Scientist: The target is a RidA family protein, with this sequence: MSRQVVSTTNAPAALGPYSQAIVANGLVFVSGQIPINPASGEIEATDITGQTEQVLKNLEAILVASGSSVANVVKTTCFLDDISDWPAMNDVYARVFHAAPPARSAFEVGKLPKNAKVEIEAIATLN

The starting design is a 64-residue minibinder: DEEERFVAEARAVAEAAARRLGKNVKFVFDPEQMIALFALWPPSEAENSPYRRRTIIEFRPGDR

Modelled complex:
Amino acid sequence: MSRQVVSTTNAPAALGPYSQAIVANGLVFVSGQIPINPASGEIEATDITGQTEQVLKNLEAILVASGSSVANVVKTTCFLDDISDWPAMNDVYARVFHAAPPARSAFEVGKLPKNAKVEIEAIATLN
Amino acid sequence: DEEERFVAEARAVAEAAARRLGKNVKFVFDPEQMIALFALWPPSEAENSPYRRRTIIEFRPGDR
Repeated sequence: MSRQVVSTTNAPAALGPYSQAIVANGLVFVSGQIPINPASGEIEATDITGQTEQVLKNLEAILVASGSSVANVVKTTCFLDDISDWPAMNDVYARVFHAAPPARSAFEVGKLPKNAKVEIEAIATLN
Repeated sequence: DEEERFVAEARAVAEAAARRLGKNVKFVFDPEQMIALFALWPPSEAENSPYRRRTIIEFRPGDR
């Protein structure tokens, strides 16, 4: 059973023992994305709306590099450092996942890497 | 008032669950989207624990 490692410069580099995504058995498994701007390597947005926008941009870049798209996402898991950010995060999320939205789990967690307010991971089918 | 009734119902559900289970609760209401959110956690866990992983429970008009 083969697997394909996905790597793109259009999303934050994997700075540890993980891949941006793995393609296997017709599915794409995308690593949890935090709102790092891939050009600067830093989290530049200061609010949840801007951070969620960057997270979804990073996810889309990896999905496209994987031969997939946001329309092919079947599952997301959303992590927030504060539940009070949920409504604003969900507004941005709904702009991307509006038709036949994926299954979703959501959690309030402790500190996310680099003090991010949001992290989202995804599983998708291929185009 | 629909908003007032919804908030009272949602808060009552959250508080009853917390009391029955002996847990802490955080409750947040967003009037713009008309949704209530809550999470429960055991009393042994600090509110700002770096290890917390609490399911977000969403409550909308008509939910129970």

How does it sit on the target?

Colleague: Its third strand and the flanking loops run along the target, with binder R52, R54 and I56 making backbone hydrogen bonds to target G110, E108 and A106. Binder V28, I35 and L37 cover a helical patch around target I83, S84, W86 and P87. All structures and binding effects here come from a model's predictions, not from measurement.

Scientist: What does I56A+E58F do to the binder?

Colleague: I56 packs against target I83, W86, A106 and F107, while E58 hydrogen-bonds to that same tryptophan. The candidate is predicted to bind worse and cannot be placed reliably. Alanine probably underfills a hydrophobic hollow, though the phenylalanine may also contribute.

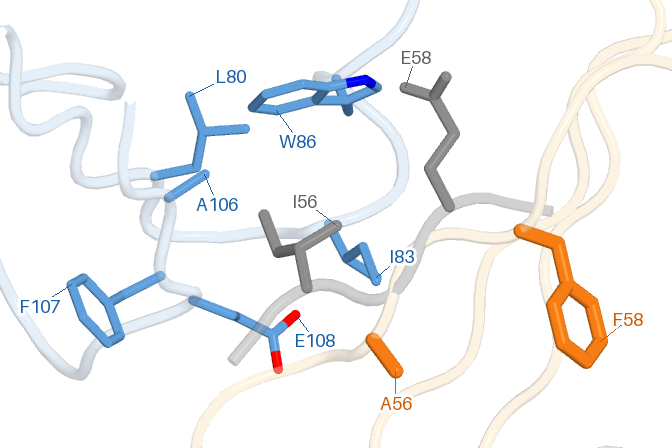
I56A+E58F overlaid on the earlier pose near target I83, W86 and F107, with old side chains gray, new ones orange and target residues blue. Dashes in these pictures mark polar contacts in a single prediction; some don't hold up in repeat predictions, and the text doesn't count them.

Scientist: How about I35R+S49T+T55I?

Colleague: I35 rests on target P87, S49 grazes target G110, and T55 brushes target A106 and F107. The modelled interface deteriorates, leaving no dependable pose. Arginine may suit the nonpolar proline ring poorly, but the three effects cannot be separated.

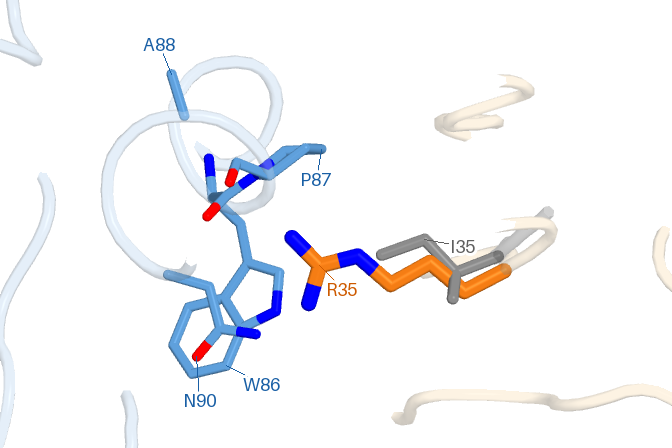
I35R overlaid on the earlier pose near target W86, P87 and N90.

Scientist: And Q33I+R54K+E58V?

Colleague: Q33 hydrogen-bonds to target D91 and the P87 backbone, R54 forms a salt bridge with target E108, and E58 bonds to target W86. The combination is computed to be unfavorable, and its placement is uncertain. Isoleucine and valine cannot make side-chain hydrogen bonds, and lysine has less reach than arginine, any of which could matter.

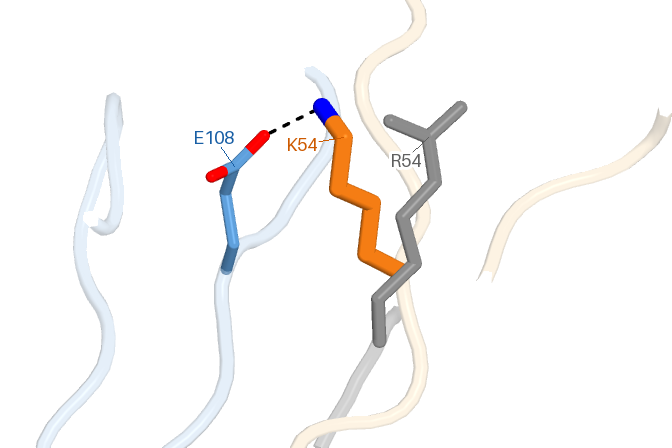
R54K beside target E108.

Scientist: What happens with F38Y?

Colleague: F38, on the binder's second strand, only grazes target I83. The modelled interface improves, and this becomes the working design. Tyrosine adds a hydroxyl but touches target I83 just as lightly, so its contacts do not explain the gain.

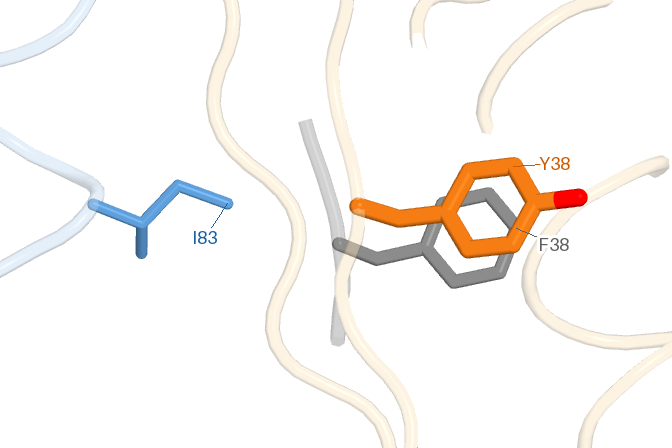
F38Y beside target I83.

Scientist: With that tyrosine in place, what about L37V+I56T?

Colleague: L37 now leans on target W86, and I56 sits among target I83, W86, A106, F107 and E108. Predicted binding is far worse, with no trustworthy pose. A smaller, polar threonine plausibly fits that largely hydrophobic site badly, although valine may share the blame.

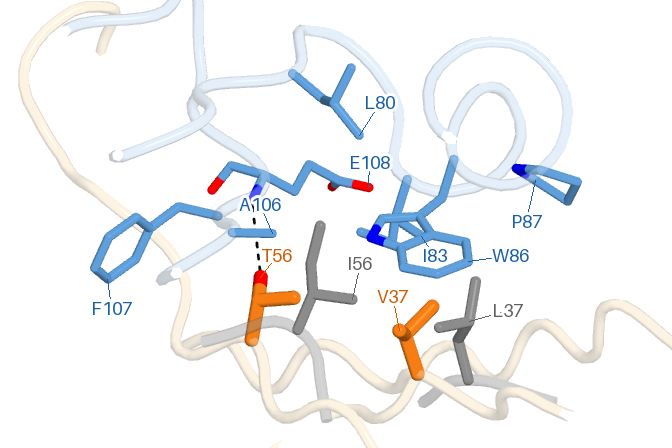
L37V+I56T among target I83, W86, A106 and F107.

Scientist: How does R5E+I35T+P50K fare?

Colleague: R5, in the binder's first helix, has no lasting target contact. I35 lightly touches target W86 and N90, and P50 skims target G110 and K111. The modelled interaction gets weaker and the pose uncertain. Losing proline's rigidity or putting lysine near target K111 might be responsible, but neither effect is isolated.

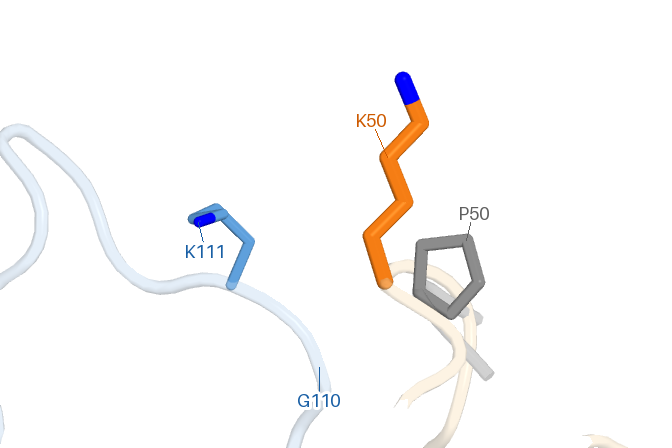
P50K near target G110 and K111.

Scientist: And P50E alone?

Colleague: It replaces the same loop proline at the edge of target G110 and K111. This is computed to be strongly unfavorable, and no reliable pose emerges. Since candidates with either charge here lose ground, proline may matter for shaping the loop that leads into binder R52.

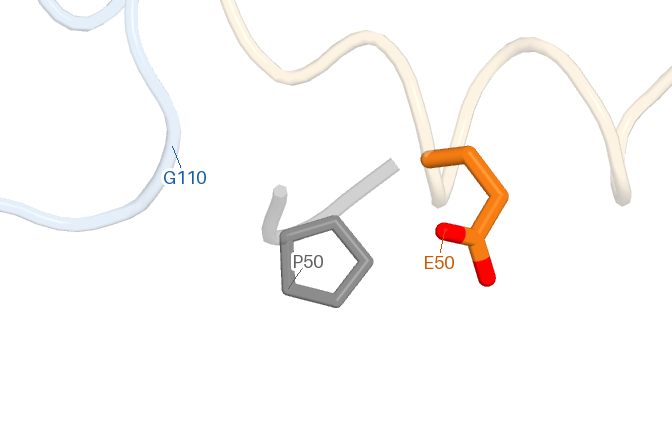
P50E overlaid on the earlier pose near target G110.

Scientist: What comes of R19K+I35T?

Colleague: R19 is a helix residue without a steady partner on the target, and I35 brushes target W86 and N90. Predicted binding is essentially unchanged, so neither edit is kept. Neither new side chain holds a steady contact. Binder V28 loses its packing on target S84, binder Q33 loses its bond to target N90, and binder R60 nears the similarly charged target R104. This edge of the interface seems to tolerate some rearrangement.

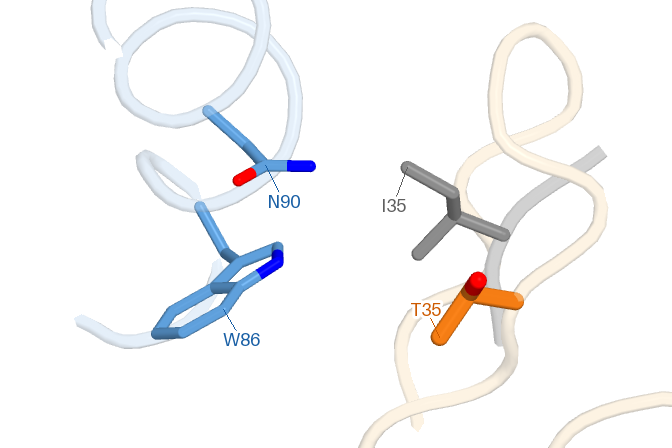
I35T near target W86 and N90.

Scientist: What about R52L+R54N?

Colleague: R52 hydrogen-bonds to the backbone of target D81 and V109 and lies along target E108 through G110. R54 holds target E108 by both backbone bonding and a salt bridge. The modelled interface deteriorates sharply, without a credible pose. Leucine cannot donate side-chain hydrogen bonds and asparagine has no charge, so both may remove polar anchors.

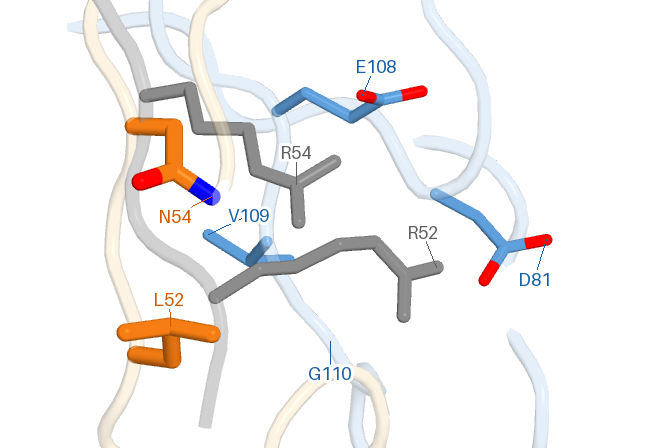
R52L+R54N near target D81, E108, V109 and G110.

Scientist: And R52N+I56L?

Colleague: R52 reaches the backbone of target D81 and V109, while I56 fills the site between target I83, W86 and F107. The candidate is predicted to bind much worse, and its position is unresolved. Asparagine may be too short and leucine may branch in an awkward place, but their shares are unknown.

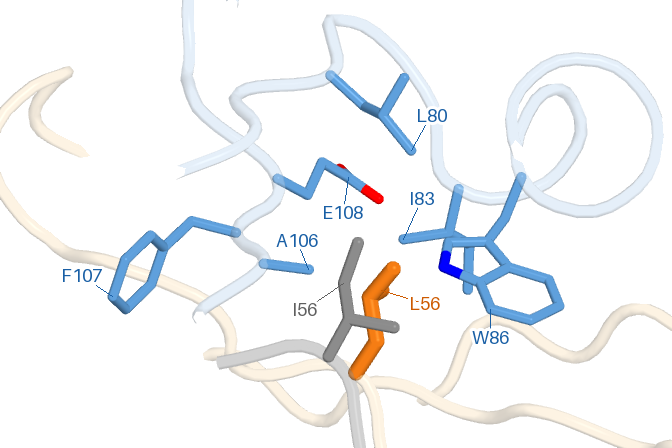
I56L among target I83, W86, A106 and F107.

Scientist: What does R52I do by itself?

Colleague: It removes the loop arginine that bonds to target D81 and V109. The modelled interaction gets far weaker, with no settled pose. This isolates position 52 and suggests that hydrophobic bulk cannot replace arginine's long reach and its hydrogen bond donors, which suit backbone carbonyls.

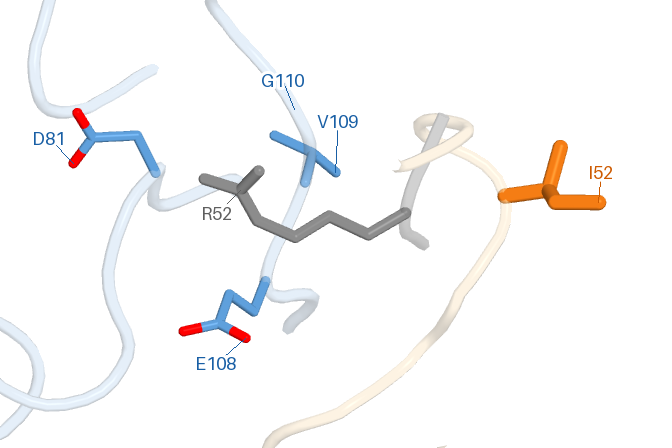
R52I overlaid on the earlier pose near target D81, V109 and G110.

Scientist: How about E58L?

Colleague: In the working design, this loop glutamate only skirts target W86 and R104. The edit is computed to be unfavorable. Leucine finds no steady contact, and binder R53 stops packing against target F107. A negative charge near target R104 may be useful even without close contact.

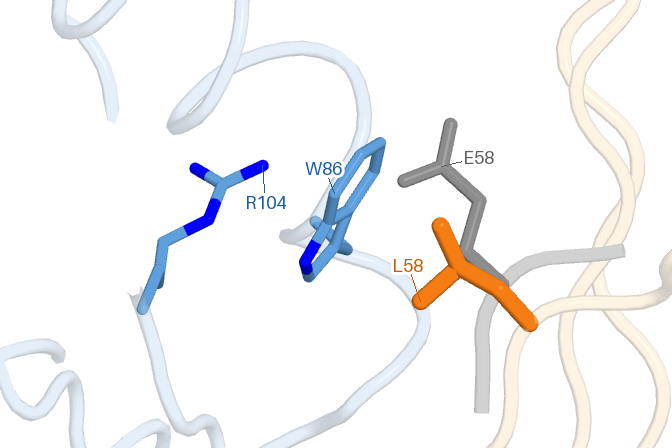
E58L near target W86 and R104.

Scientist: What is predicted for Q33V+I35K+L37R?

Colleague: Q33 hydrogen-bonds to target N90 and the P87 backbone, I35 grazes target W86 and N90, and L37 rests against that tryptophan. The modelled interface deteriorates badly, and the binder has no clear placement. Two long, positive side chains probably sit poorly on this largely nonpolar patch, and losing glutamine's bonds may add to the cost.

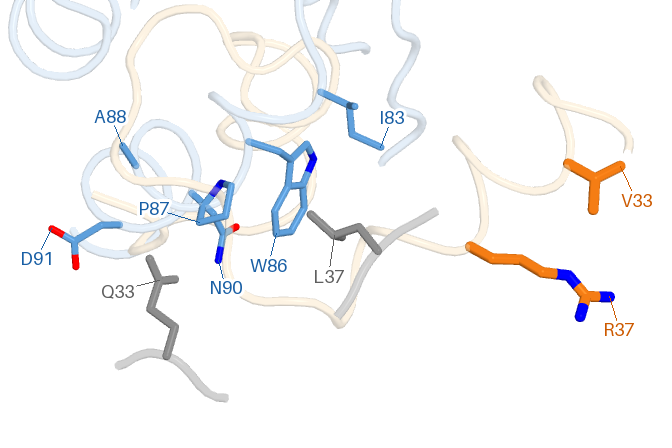
Q33V+L37R overlaid on the earlier pose near target W86, P87 and N90.

Scientist: And R54H?

Colleague: R54, on the third strand, pairs with target E108 through both backbone and charge. Binding is predicted to be far worse, with no reliable pose. Histidine is shorter and mostly neutral, so loss of the salt bridge is the likely cause.

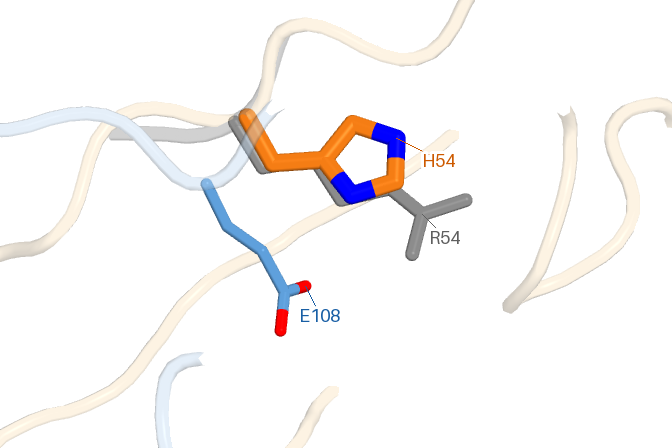
R54H beside target E108.

Scientist: What happens with L37A+T55A?

Colleague: L37 lies against target W86, and T55 lightly touches target A106 and F107. The modelled interaction gets much stronger, and both edits enter the working design. Binder A37 still meets target W86, and binder A55 packs against target F107. Binder I35 gains packing on target N90, while binder V28 loses it on target P87. Smaller side chains may let the sheet settle closer, though neither edit can be credited alone.

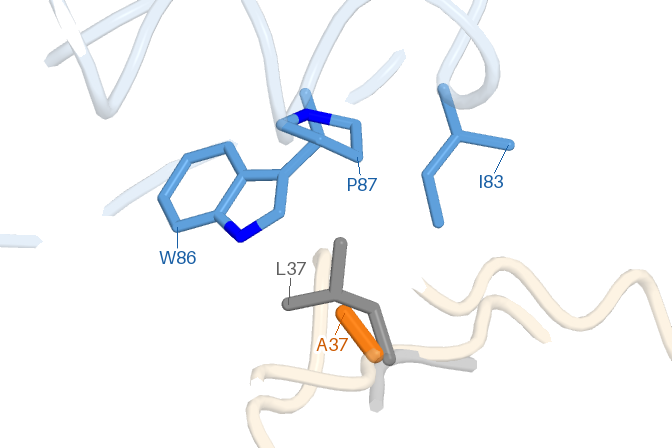
L37A near target I83, W86 and P87.

Scientist: From there, what about R52M+R53M+A55S?

Colleague: R52 bonds to the backbone of target D81 and V109, R53 skims target F79 and F107 through V109, and A55 rests on target F107. The set is computed to be highly unfavorable. Binder M52 keeps its packing and backbone pairing with target G110 but loses the other hydrogen bonds. Binder M53 packs against target F79, F107 and V109, while binder S55 makes only light contact. Contacts also appear elsewhere, including a salt bridge from binder K26 to target E108. The gains apparently cannot offset the losses, consistent with the other replacements of R52.

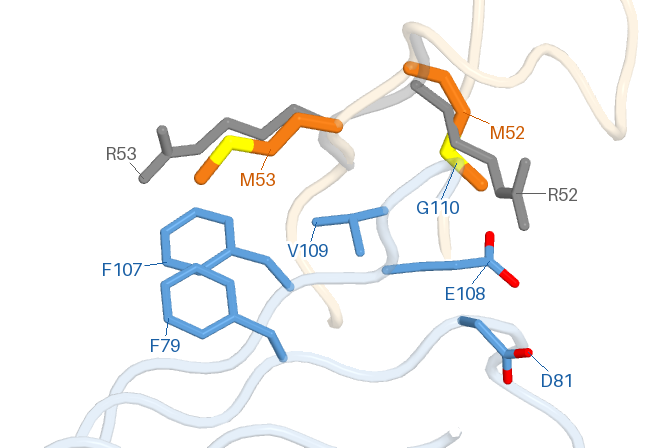
R52M+R53M near target F79, D81, F107 and V109.

Scientist: How does I35T+A39V+A55T turn out?

Colleague: I35 packs against target P87 and N90, A39 grazes target I83, and A55 contacts target F107. This candidate is predicted to bind better and becomes the working design. Binder T35, V39 and T55 pack against target W86, I83 and F107, respectively. Binder Q33 loses its hydrogen bonds, binder D30 gains one to target N90 despite nearing the negative target D91, and binder V28 regains target P87. Valine's added nonpolar contact may help, but its contribution is not isolated.

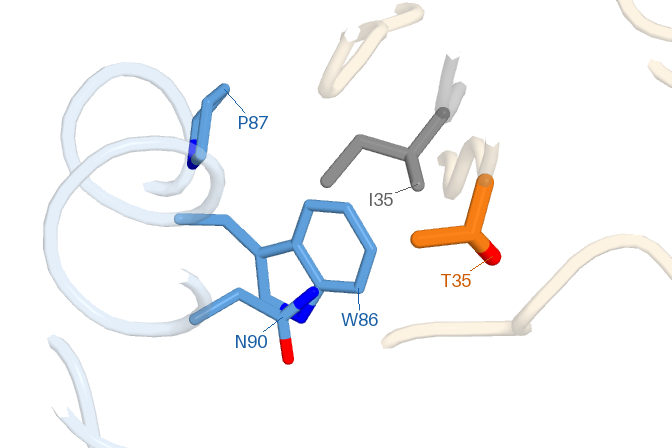
I35T near target W86, P87 and N90.

Scientist: And T55R?

Colleague: T55 sits on the third strand against target F107. The modelled interaction weakens greatly, leaving the pose in doubt. Alanine and threonine both appear in favorable candidates, so a long, charged side chain may simply crowd the paired strands.

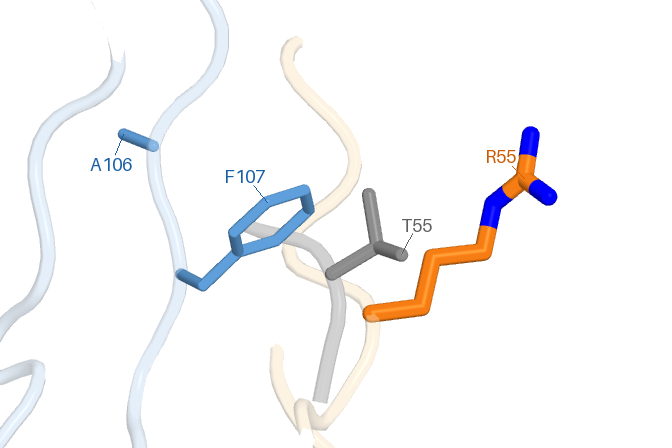
T55R near target A106 and F107.

Scientist: Which design comes out best overall?

Colleague: The one carrying I35T+L37A+F38Y+A39V, with position 55 back at threonine. It is predicted to bind far better than the start, and its interface is modelled with confidence. Its sequence is: DEEERFVAEARAVAEAAARRLGKNVKFVFDPEQMTAAYVLWPPSEAENSPYRRRTIIEFRPGDR

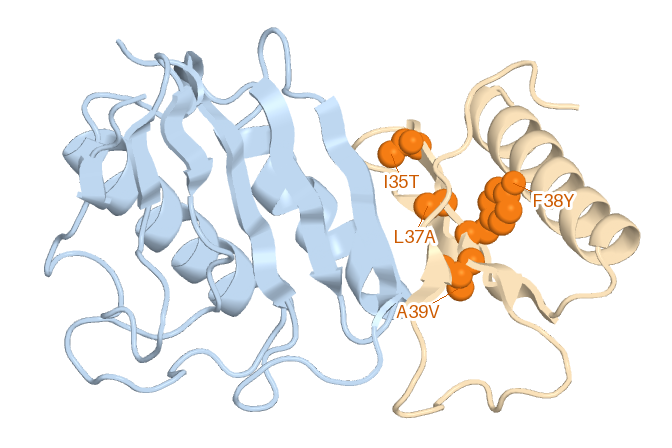
The whole final complex, with the target pale blue, the binder pale orange and side chains that differ from the start as orange spheres.

Scientist: So what does this target want from a binder?

Colleague: The predictions favor a strand paired with the target backbone from A106 to G110. Binder position 52 needs arginine to reach the backbone of target D81 and V109, and position 54 needs arginine for target E108. Isoleucine is favored at 56, among target I83, W86 and F107, though that evidence comes only from combined edits. Proline at 50 and glutamate at 58 are worth keeping, the latter forming a salt bridge with target R104 in the best design.

Over the target helix, the predictions favor compact binder side chains: threonine at 35 and alanine at 37 against target W86, and valine at 39 against target I83, all supported only in combination. Tyrosine is preferred to phenylalanine at 38 for no evident reason, and alanine or threonine suits 55. They argue against trading the anchoring arginines for hydrophobic or shorter residues, shrinking binder I56, or putting long, positive side chains at binder positions 35, 37 or 55.